Side-chain changes in a minibinder against a bacterial GIY-YIG domain

The target is a bacterial GIY-YIG domain-containing protein, or possibly just one domain of it. The site is largely helical and rich in lysine and arginine, with adjoining strands and loops.

Target sequence: MFYLYILYSTKNGRYYVGSCENINKRLRQHNLGLVRSTKFYLPWKIVYTEEYKTLSEARKREYQVKSWKKRVAIEKLINGLNLKKSRIHDSD

Starting binder, 86 residues: SRHVEEGYVAISRLQDSLVDLAELKAAGKDPEAFDQLVKTMNQKLDALHGRVVELRGEGKLTREQYIQFLDDIADIRDIVQSIVNQ

In silico complex, binder last:
């Protein structure tokens, strides 16, 4: 399975949207400072995920979510699934 | 396409290997494993670069996909080199 994921920076409250095969290893990559776009806002935590059969599908979703350009739209996505809890990683 | 999916998965797995490389460097206990992983990652990056060029020449990647693959490959190479130089 492949994933669309959203990270939240506890340093400055930014969101990061990505896609991957291994969520836990990708989160570690971010928190090791190995990702240029996220390395200055450590630490990150996972706040939302969606599952896909292919990485292409996950990347298409990533692109769609990034195109929203609005914090409120991302927060609606995250919070809209809060009532179901099926897609929120409970990392804390 | 299946060719695009293969490229995306190859990039994703190389990105995962950056974690392994950084951890080997930080531990400092197995320089031979570190050197072998650098060599393996560089060989895979070279092979992937050649494959991406081939697929573009065969019309199997869009211009945007081609550029994105090259950017991802270059980014991974830069991070490998940064870890080597630590």
């Amino acid at each position: 399975m492949f994933y669309l994921y959203i990270l939240y920076s506890t340093k400055n409250g930014r969101y990061y949207v990505g896609s991957c095969e291994n969520i836990n290893k990708r989160l570690r990559q971010h928190n090791l400072g190995l990702v240029r776009s996220t390395k200055f806002y450590l630490p990150w935590k996972i706040v939302y995920t969606e599952e896909y059969k292919t990485l292409s599908e996950a990347r298409k979703r990533e692109y769609q979510v990034k195109s929203w350009k609005k914090r409120v739209a991302i927060e609606k996505l995250i919070n809209g699934l809060n009532l179901k809890k099926s897609r929120i990683h409970d990392s804390d | 396409s299946r060719h695009v999916e293969e490229g995306y998965v190859a990039i994703s797995r190389l990105q995962d290997s950056l974690v392994d490389l950084a951890e080997l460097k930080a531990a400092g206990k197995d320089p031979e494993a570190f050197d072998q992983l650098v060599k393996t990652m560089n060989q895979k990056l070279d092979a992937l670069h050649g494959r991406v060029v081939e697929l573009r020449g065969e019309g199997k990647l869009t211009r945007e996909q081609y550029i994105q693959f090259l950017d991802d490959i270059a980014d991974i190479r830069d991070i490998v080199q940064s870890i080597v130089n630590q």

All structures and effects on binding described here are predicted by computation, and none is measured. Each round changes the template, meaning the best binder so far, and is compared with it. Initially, the binder's helix 1 runs across the target from Leu55 to Arg28, while helix 3 meets the target's Leu34 and Arg36.

Round 1. The pair p.Gln15Tyr and p.Asp72Trp is disfavored by the calculation. In helix 1, Gln15 hydrogen-bonds to target Arg26, whereas tyrosine rests against target Gln29 instead. In helix 3, tryptophan reaches target Arg59 from a position that had no stable contact. The new aromatic packing may not repay the lost hydrogen bond, but the changes are not separated.

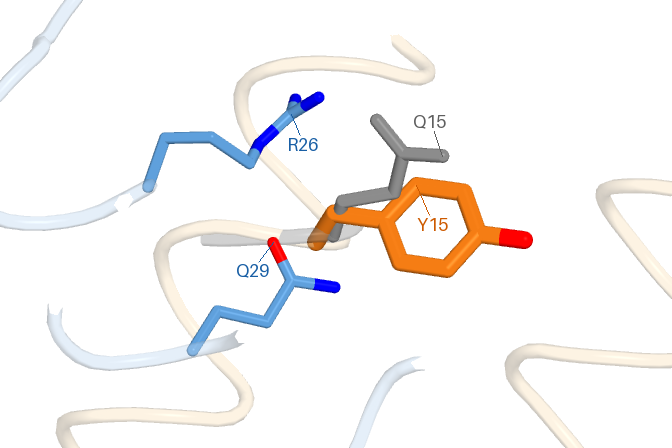
Binder change p.Gln15Tyr beside target Arg26 and Gln29, with the old side chain gray, the new one orange and target residues blue. Here and below, any dashes link polar atoms that lie close in one sampled model; the discussion ignores those that don't recur across predictions.

Round 2. The calculation favors p.Glu6Arg with p.Asp72Glu. Position 6, in helix 1, has no lasting target contact as either residue. Glu72, one methylene longer than aspartate, gains a salt bridge to target Arg59. That added reach is the likely benefit, although Arg6 may contribute indirectly. Both changes enter the template.

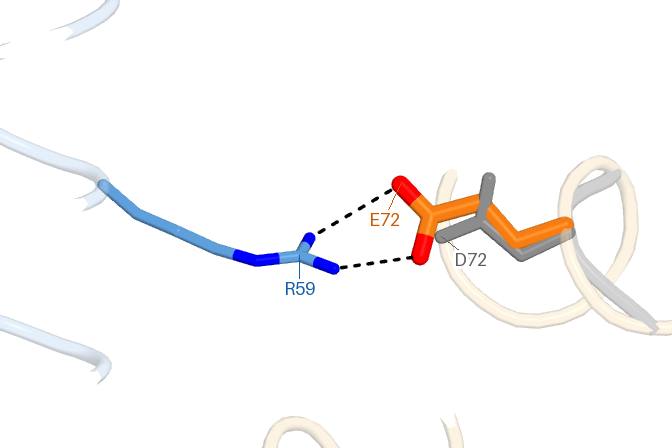
Binder change p.Asp72Glu with target Arg59.

Round 3. Together, p.Val4Phe and p.Glu5Arg are strongly disfavored. In the template, Val4 only grazes target Ser56. Glu5 lies against target Thr54 and Leu55, hydrogen-bonding to the backbone of Leu55 and Ser56 and to the Ser56 side chain. Arginine cannot accept such bonds as a carboxylate does. However, the variant has no reliably predicted placement, and either change could be responsible.

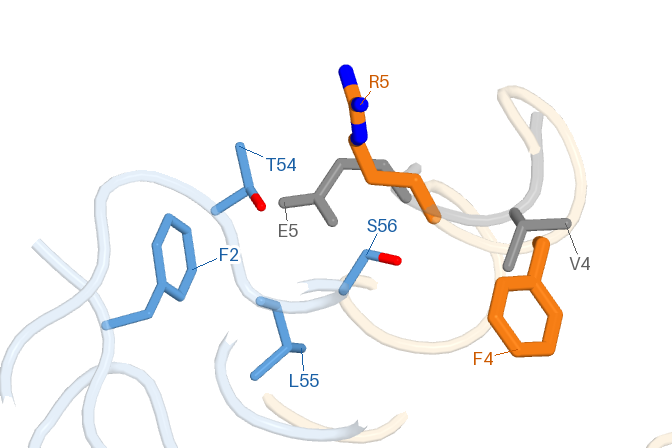
Binder changes p.Glu5Arg and p.Val4Phe with target Phe2, Thr54, Leu55 and Ser56.

Round 4. Combining p.Ser12Pro and p.Asp20Tyr is heavily disfavored. Ser12 loses its hydrogen bond to target Arg26, and Asp20 its salt bridge to target Lys25. The binder shifts: Glu5 leaves target Thr54 and Leu55, Asp16 picks up target Lys25 and Gln29, and Val19 meets target Leu34. Proline, which lacks a backbone amide hydrogen, may also distort helix 1.

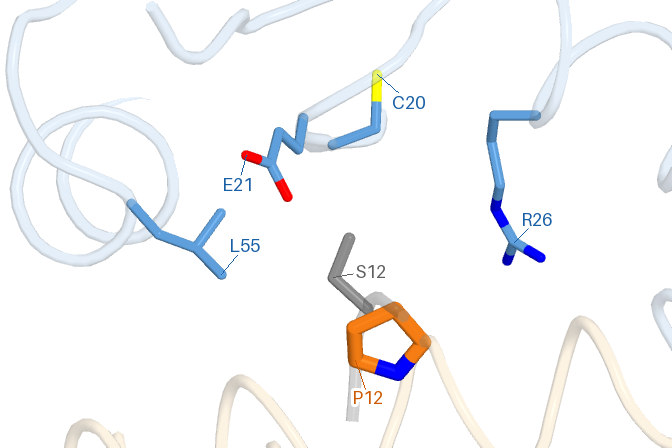
Binder change p.Ser12Pro with target Cys20, Glu21, Arg26 and Leu55.

Round 5. The calculation strongly disfavors p.Asp16Ile with p.Glu23Asp, both in helix 1. Isoleucine still touches target Lys25 and removes a like-charge approach to target Glu21, while Asp23 keeps the salt bridge to target Arg28. Binder Gln15, however, loses its packing against target Arg26. These modest differences do not readily explain so large an effect.

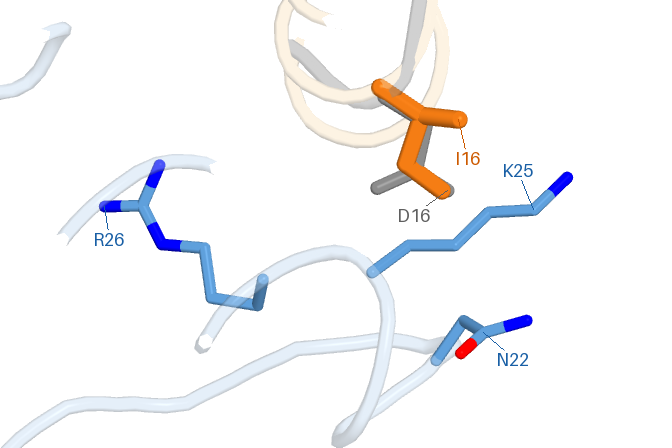
Binder change p.Asp16Ile with target Asn22, Lys25 and Arg26.

Round 6. The change p.Asp35Ser is essentially neutral in the calculation. This helix 2 position makes no persistent target contact with either side chain, which fits the result. The template keeps Asp35.

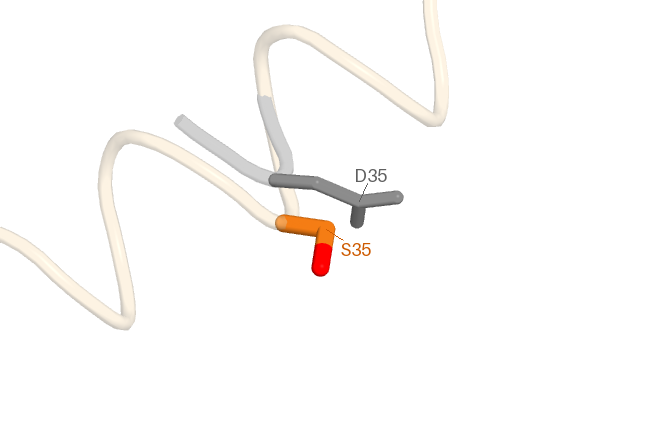
Binder change p.Asp35Ser, with no target residue near enough to be drawn.

Round 7. Introducing p.Leu18Phe and p.Gln68Arg is disfavored by a wide margin. Both original residues sit at the edge of the interface. Phe18, in helix 1, now presses against target Gln29, and Arg68, in helix 3, contacts and hydrogen-bonds to target Tyr63. Binder Gln15 trades target Arg26 for Gln29, and Val19 gains target Leu32. The added bulk may reseat helix 1 unfavorably despite the new contacts.

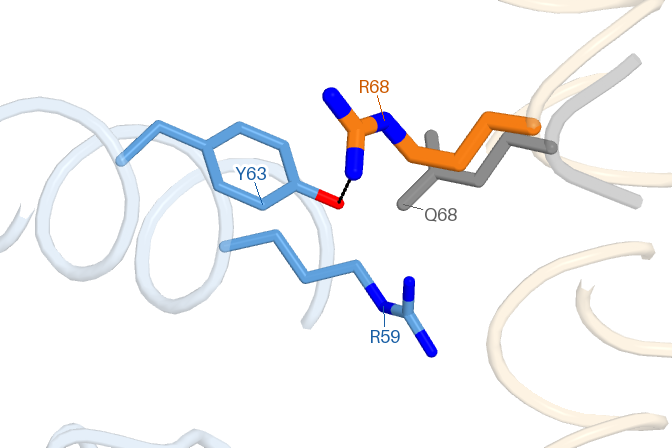
Binder change p.Gln68Arg with target Arg59 and Tyr63.

Round 8. With p.Glu5Leu and p.Leu18Phe, the design is again strongly disfavored. No dependable binding arrangement emerges. Leucine cannot reproduce the hydrogen bonds from Glu5 to target Leu55 and Ser56, but Phe18, also present in round 7, could account for the loss too.

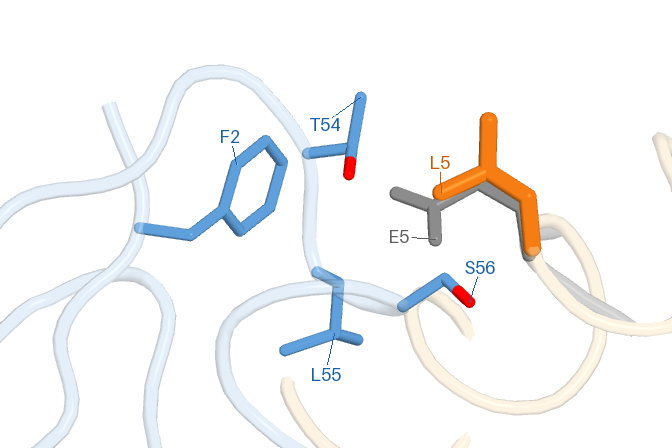
Binder change p.Glu5Leu with target Phe2, Thr54, Leu55 and Ser56.

Round 9. On its own, p.Asp20Ser is sharply disfavored by the calculation. The short, neutral serine gives up the salt bridge to target Lys25 and forms nothing stable in its place. This isolated change suggests that the charge pair matters, and that its loss contributed in round 4.

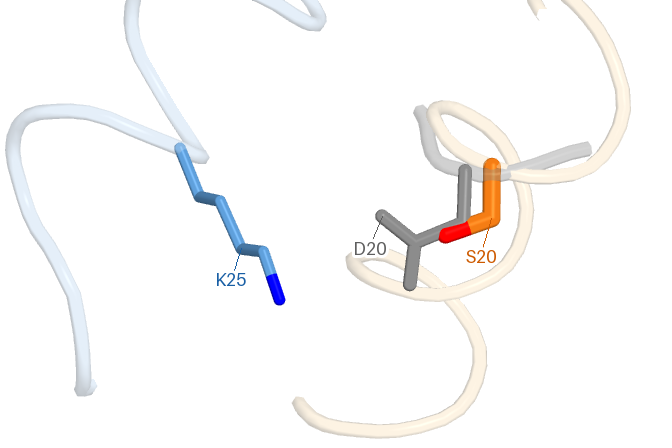
Binder change p.Asp20Ser with target Lys25.

Round 10. The calculation heavily disfavors p.Val19Asn. Val19, in helix 1, nestles against target Lys25, Arg28 and Gln29, and with asparagine the binder cannot be placed with confidence. Although these target residues have polar tips, their hydrocarbon stems probably suit a nonpolar partner.

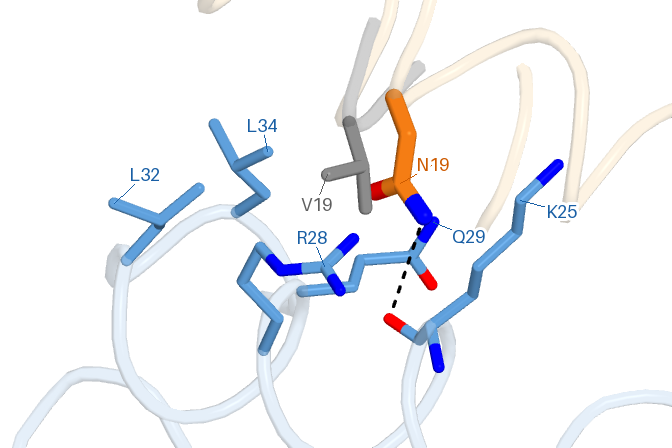
Binder change p.Val19Asn with target Lys25, Arg28, Gln29, Leu32 and Leu34.

Round 11. The single change p.Asp16Asn is strongly disfavored. Asparagine preserves the contact with target Lys25 and relieves the like-charge approach to target Glu21, but binder Val9 slips off target Leu55 and binder Gln15 off target Arg26. Since the shape is nearly unchanged, the negative charge probably helps beside target Lys25 and Arg26, consistent with round 5.

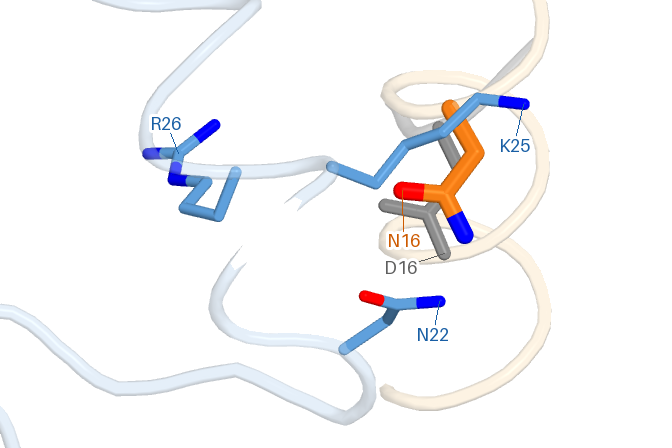
Binder change p.Asp16Asn with target Asn22, Lys25 and Arg26.

Round 12. Pairing p.Ala22Pro with p.Gln68Phe is disfavored by a large margin. Position 22 stays in only light contact with target Leu34, and proline may strain helix 1. Phe68 settles against target Arg59, while the salt bridge from binder Glu72 to that arginine disappears. The ring may displace a more useful partner, though neither change is isolated.

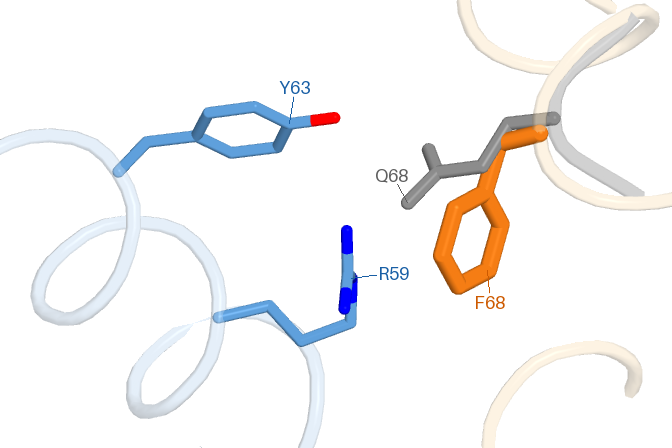
Binder change p.Gln68Phe with target Arg59 and Tyr63.

Round 13. The calculation strongly disfavors p.Asp20Tyr with p.Asp75Gln. Tyr20 merely brushes target Lys25, and Gln75, in helix 3, lies against target Arg36, so both positions lose their salt bridges. Binder Gln15 and Asp16 gain hydrogen bonds to target Gln29 and Val19 reaches target Leu32, but Val9 leaves target Leu55. Given round 9, losing Asp20 could suffice to explain the result.

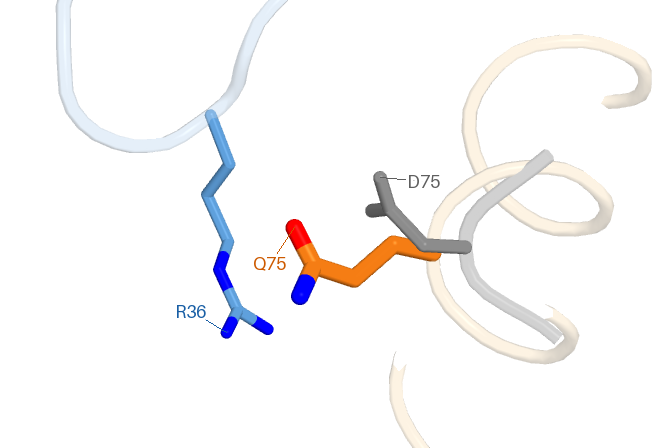
Binder change p.Asp75Gln with target Arg36.

Round 14. The combination of p.Glu5Lys and p.Asp75Glu is disfavored. Lys5 touches target Ser56 but makes none of the glutamate's hydrogen bonds, and binder Val9 loses target Phe2 and Leu55. Glu75 exchanges the salt bridge with target Arg36 for packing and a hydrogen bond to its backbone. Lengthening an acid therefore does not always improve a charge pair, although its share of this outcome is unknown.

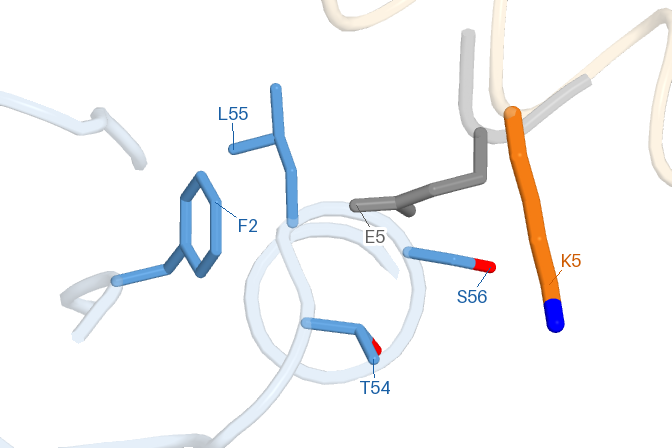
Binder change p.Glu5Lys with target Phe2, Thr54, Leu55 and Ser56.

Round 15. Alone, p.Val19Asp is heavily disfavored by the calculation. As with asparagine, the predicted placement becomes unreliable. Even next to target Lys25 and Arg28, an acid does not substitute for valine, which supports a need for nonpolar packing here.

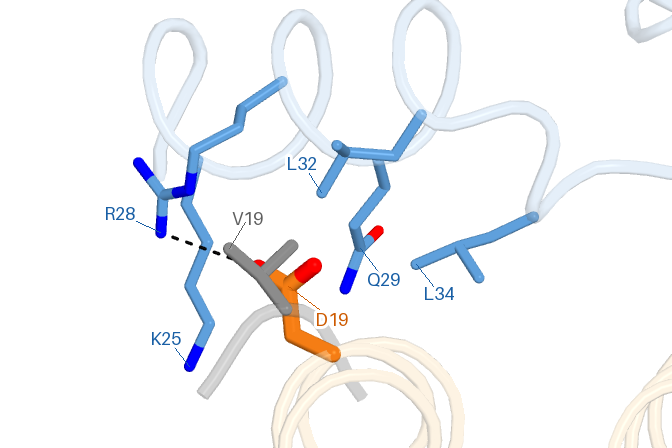
Binder change p.Val19Asp with target Lys25, Arg28, Gln29, Leu32 and Leu34.

Round 16. The calculation strongly disfavors p.Val4Phe by itself. Phenylalanine, like valine, only skims target Ser56, so the contacts offer no explanation. The result does mean that the loss in round 3 cannot simply be assigned to Arg5.

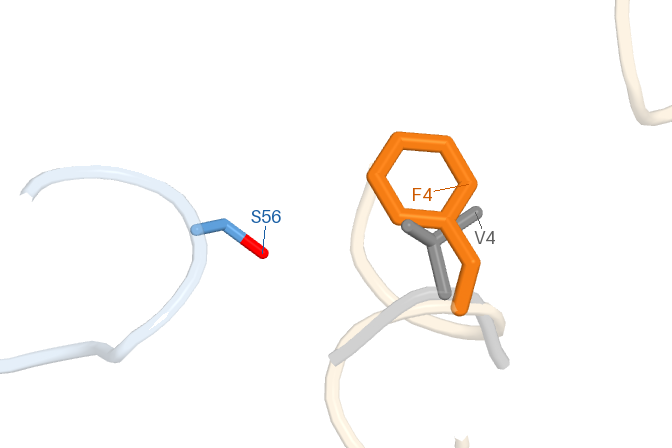
Binder change p.Val4Phe with target Ser56.

Round 17. The change p.Ser12Asp is favored by the calculation. Where serine hydrogen-bonds to target Arg26, aspartate forms a salt bridge. It also fits against target Cys20 and Leu55 and hydrogen-bonds to the backbone of target Glu21. Asp12 comes close to the like charge of Glu21, while binder Asp16 no longer does. The new interactions apparently outweigh any repulsion, and Asp12 joins the template.

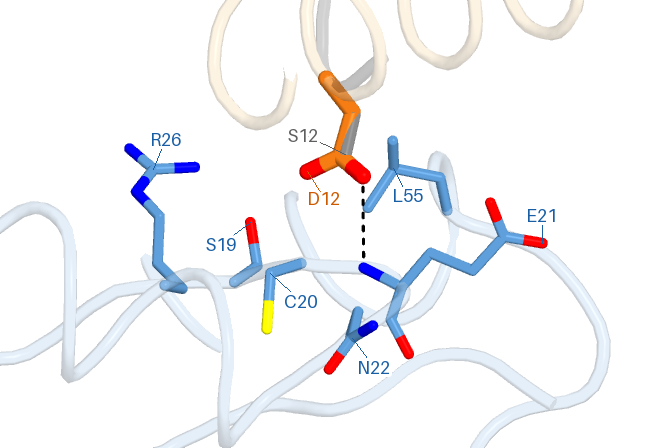
Binder change p.Ser12Asp with target Ser19, Cys20, Glu21, Asn22, Arg26 and Leu55.

Round 18. Together, p.Asp16Arg and p.Glu23Phe are strongly disfavored. Arg16 keeps contact with target Lys25 and gains a salt bridge to target Glu21, while Phe23 replaces the salt bridge to target Arg28 with packing. Binder Asp12 loses its bridge to target Arg26, Gln15 leaves that arginine, and Ala22 leaves target Leu34. Removing acids from this basic surface plausibly costs more than the new charge pair returns.

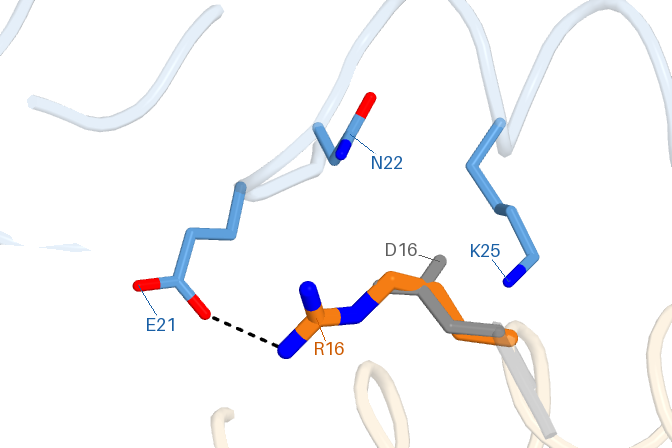
Binder change p.Asp16Arg with target Glu21, Asn22 and Lys25.

The best design overall is that of round 17, carrying p.Glu6Arg, p.Ser12Asp and p.Asp72Glu. The calculation strongly favors it over the start and predicts its interface with confidence.

Final binder: SRHVERGYVAIDRLQDSLVDLAELKAAGKDPEAFDQLVKTMNQKLDALHGRVVELRGEGKLTREQYIQFLDEIADIRDIVQSIVNQ

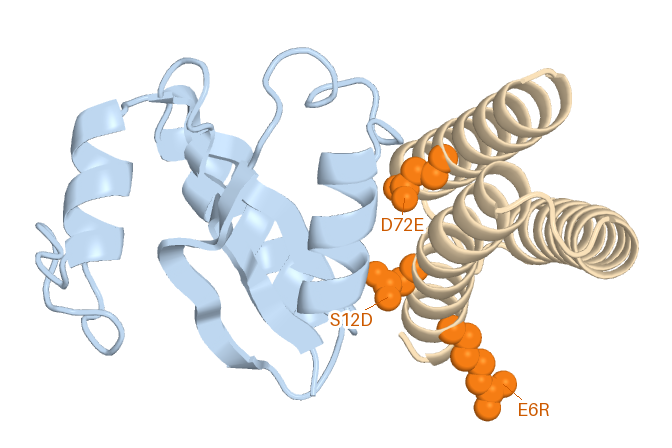
The whole final complex, with the target pale blue, the binder pale orange and side chains that differ from the start as orange spheres.

For this target, the predictions favor acidic binder residues placed to meet its basic side chains. Helix 1 pairs Asp12 with target Arg26, Asp20 with Lys25 and Glu23 with Arg28, and keeps Asp16 beside Lys25. Helix 3 pairs Glu72 with target Arg59, and Asp75 and Asp78 with Arg36. Binder Arg13 supplies the opposite charge for target Glu21, and binder Glu5 hydrogen-bonds at target Leu55 and Ser56. Single changes support the acids at 12, 16 and 20, whereas positions 5, 23, 72 and 75 are changed only in pairs.

The predictions also favor a compact nonpolar residue at binder position 19. Further packing comes from binder Tyr8 and Val9 around target Leu55, Gln15 against target Arg26, and Ala22, Ile79 and Ile83 against target Leu34. Of these, positions 8, 9, 79 and 83 are untested.

The calculation argues against asparagine or aspartate at binder position 19, removing the charge at 16 or 20, and phenylalanine at 4. On the weaker evidence of paired changes, it also disfavors replacing Glu5, placing proline in helix 1, and adding bulk at 15, 18 or 68, even where that creates new contacts.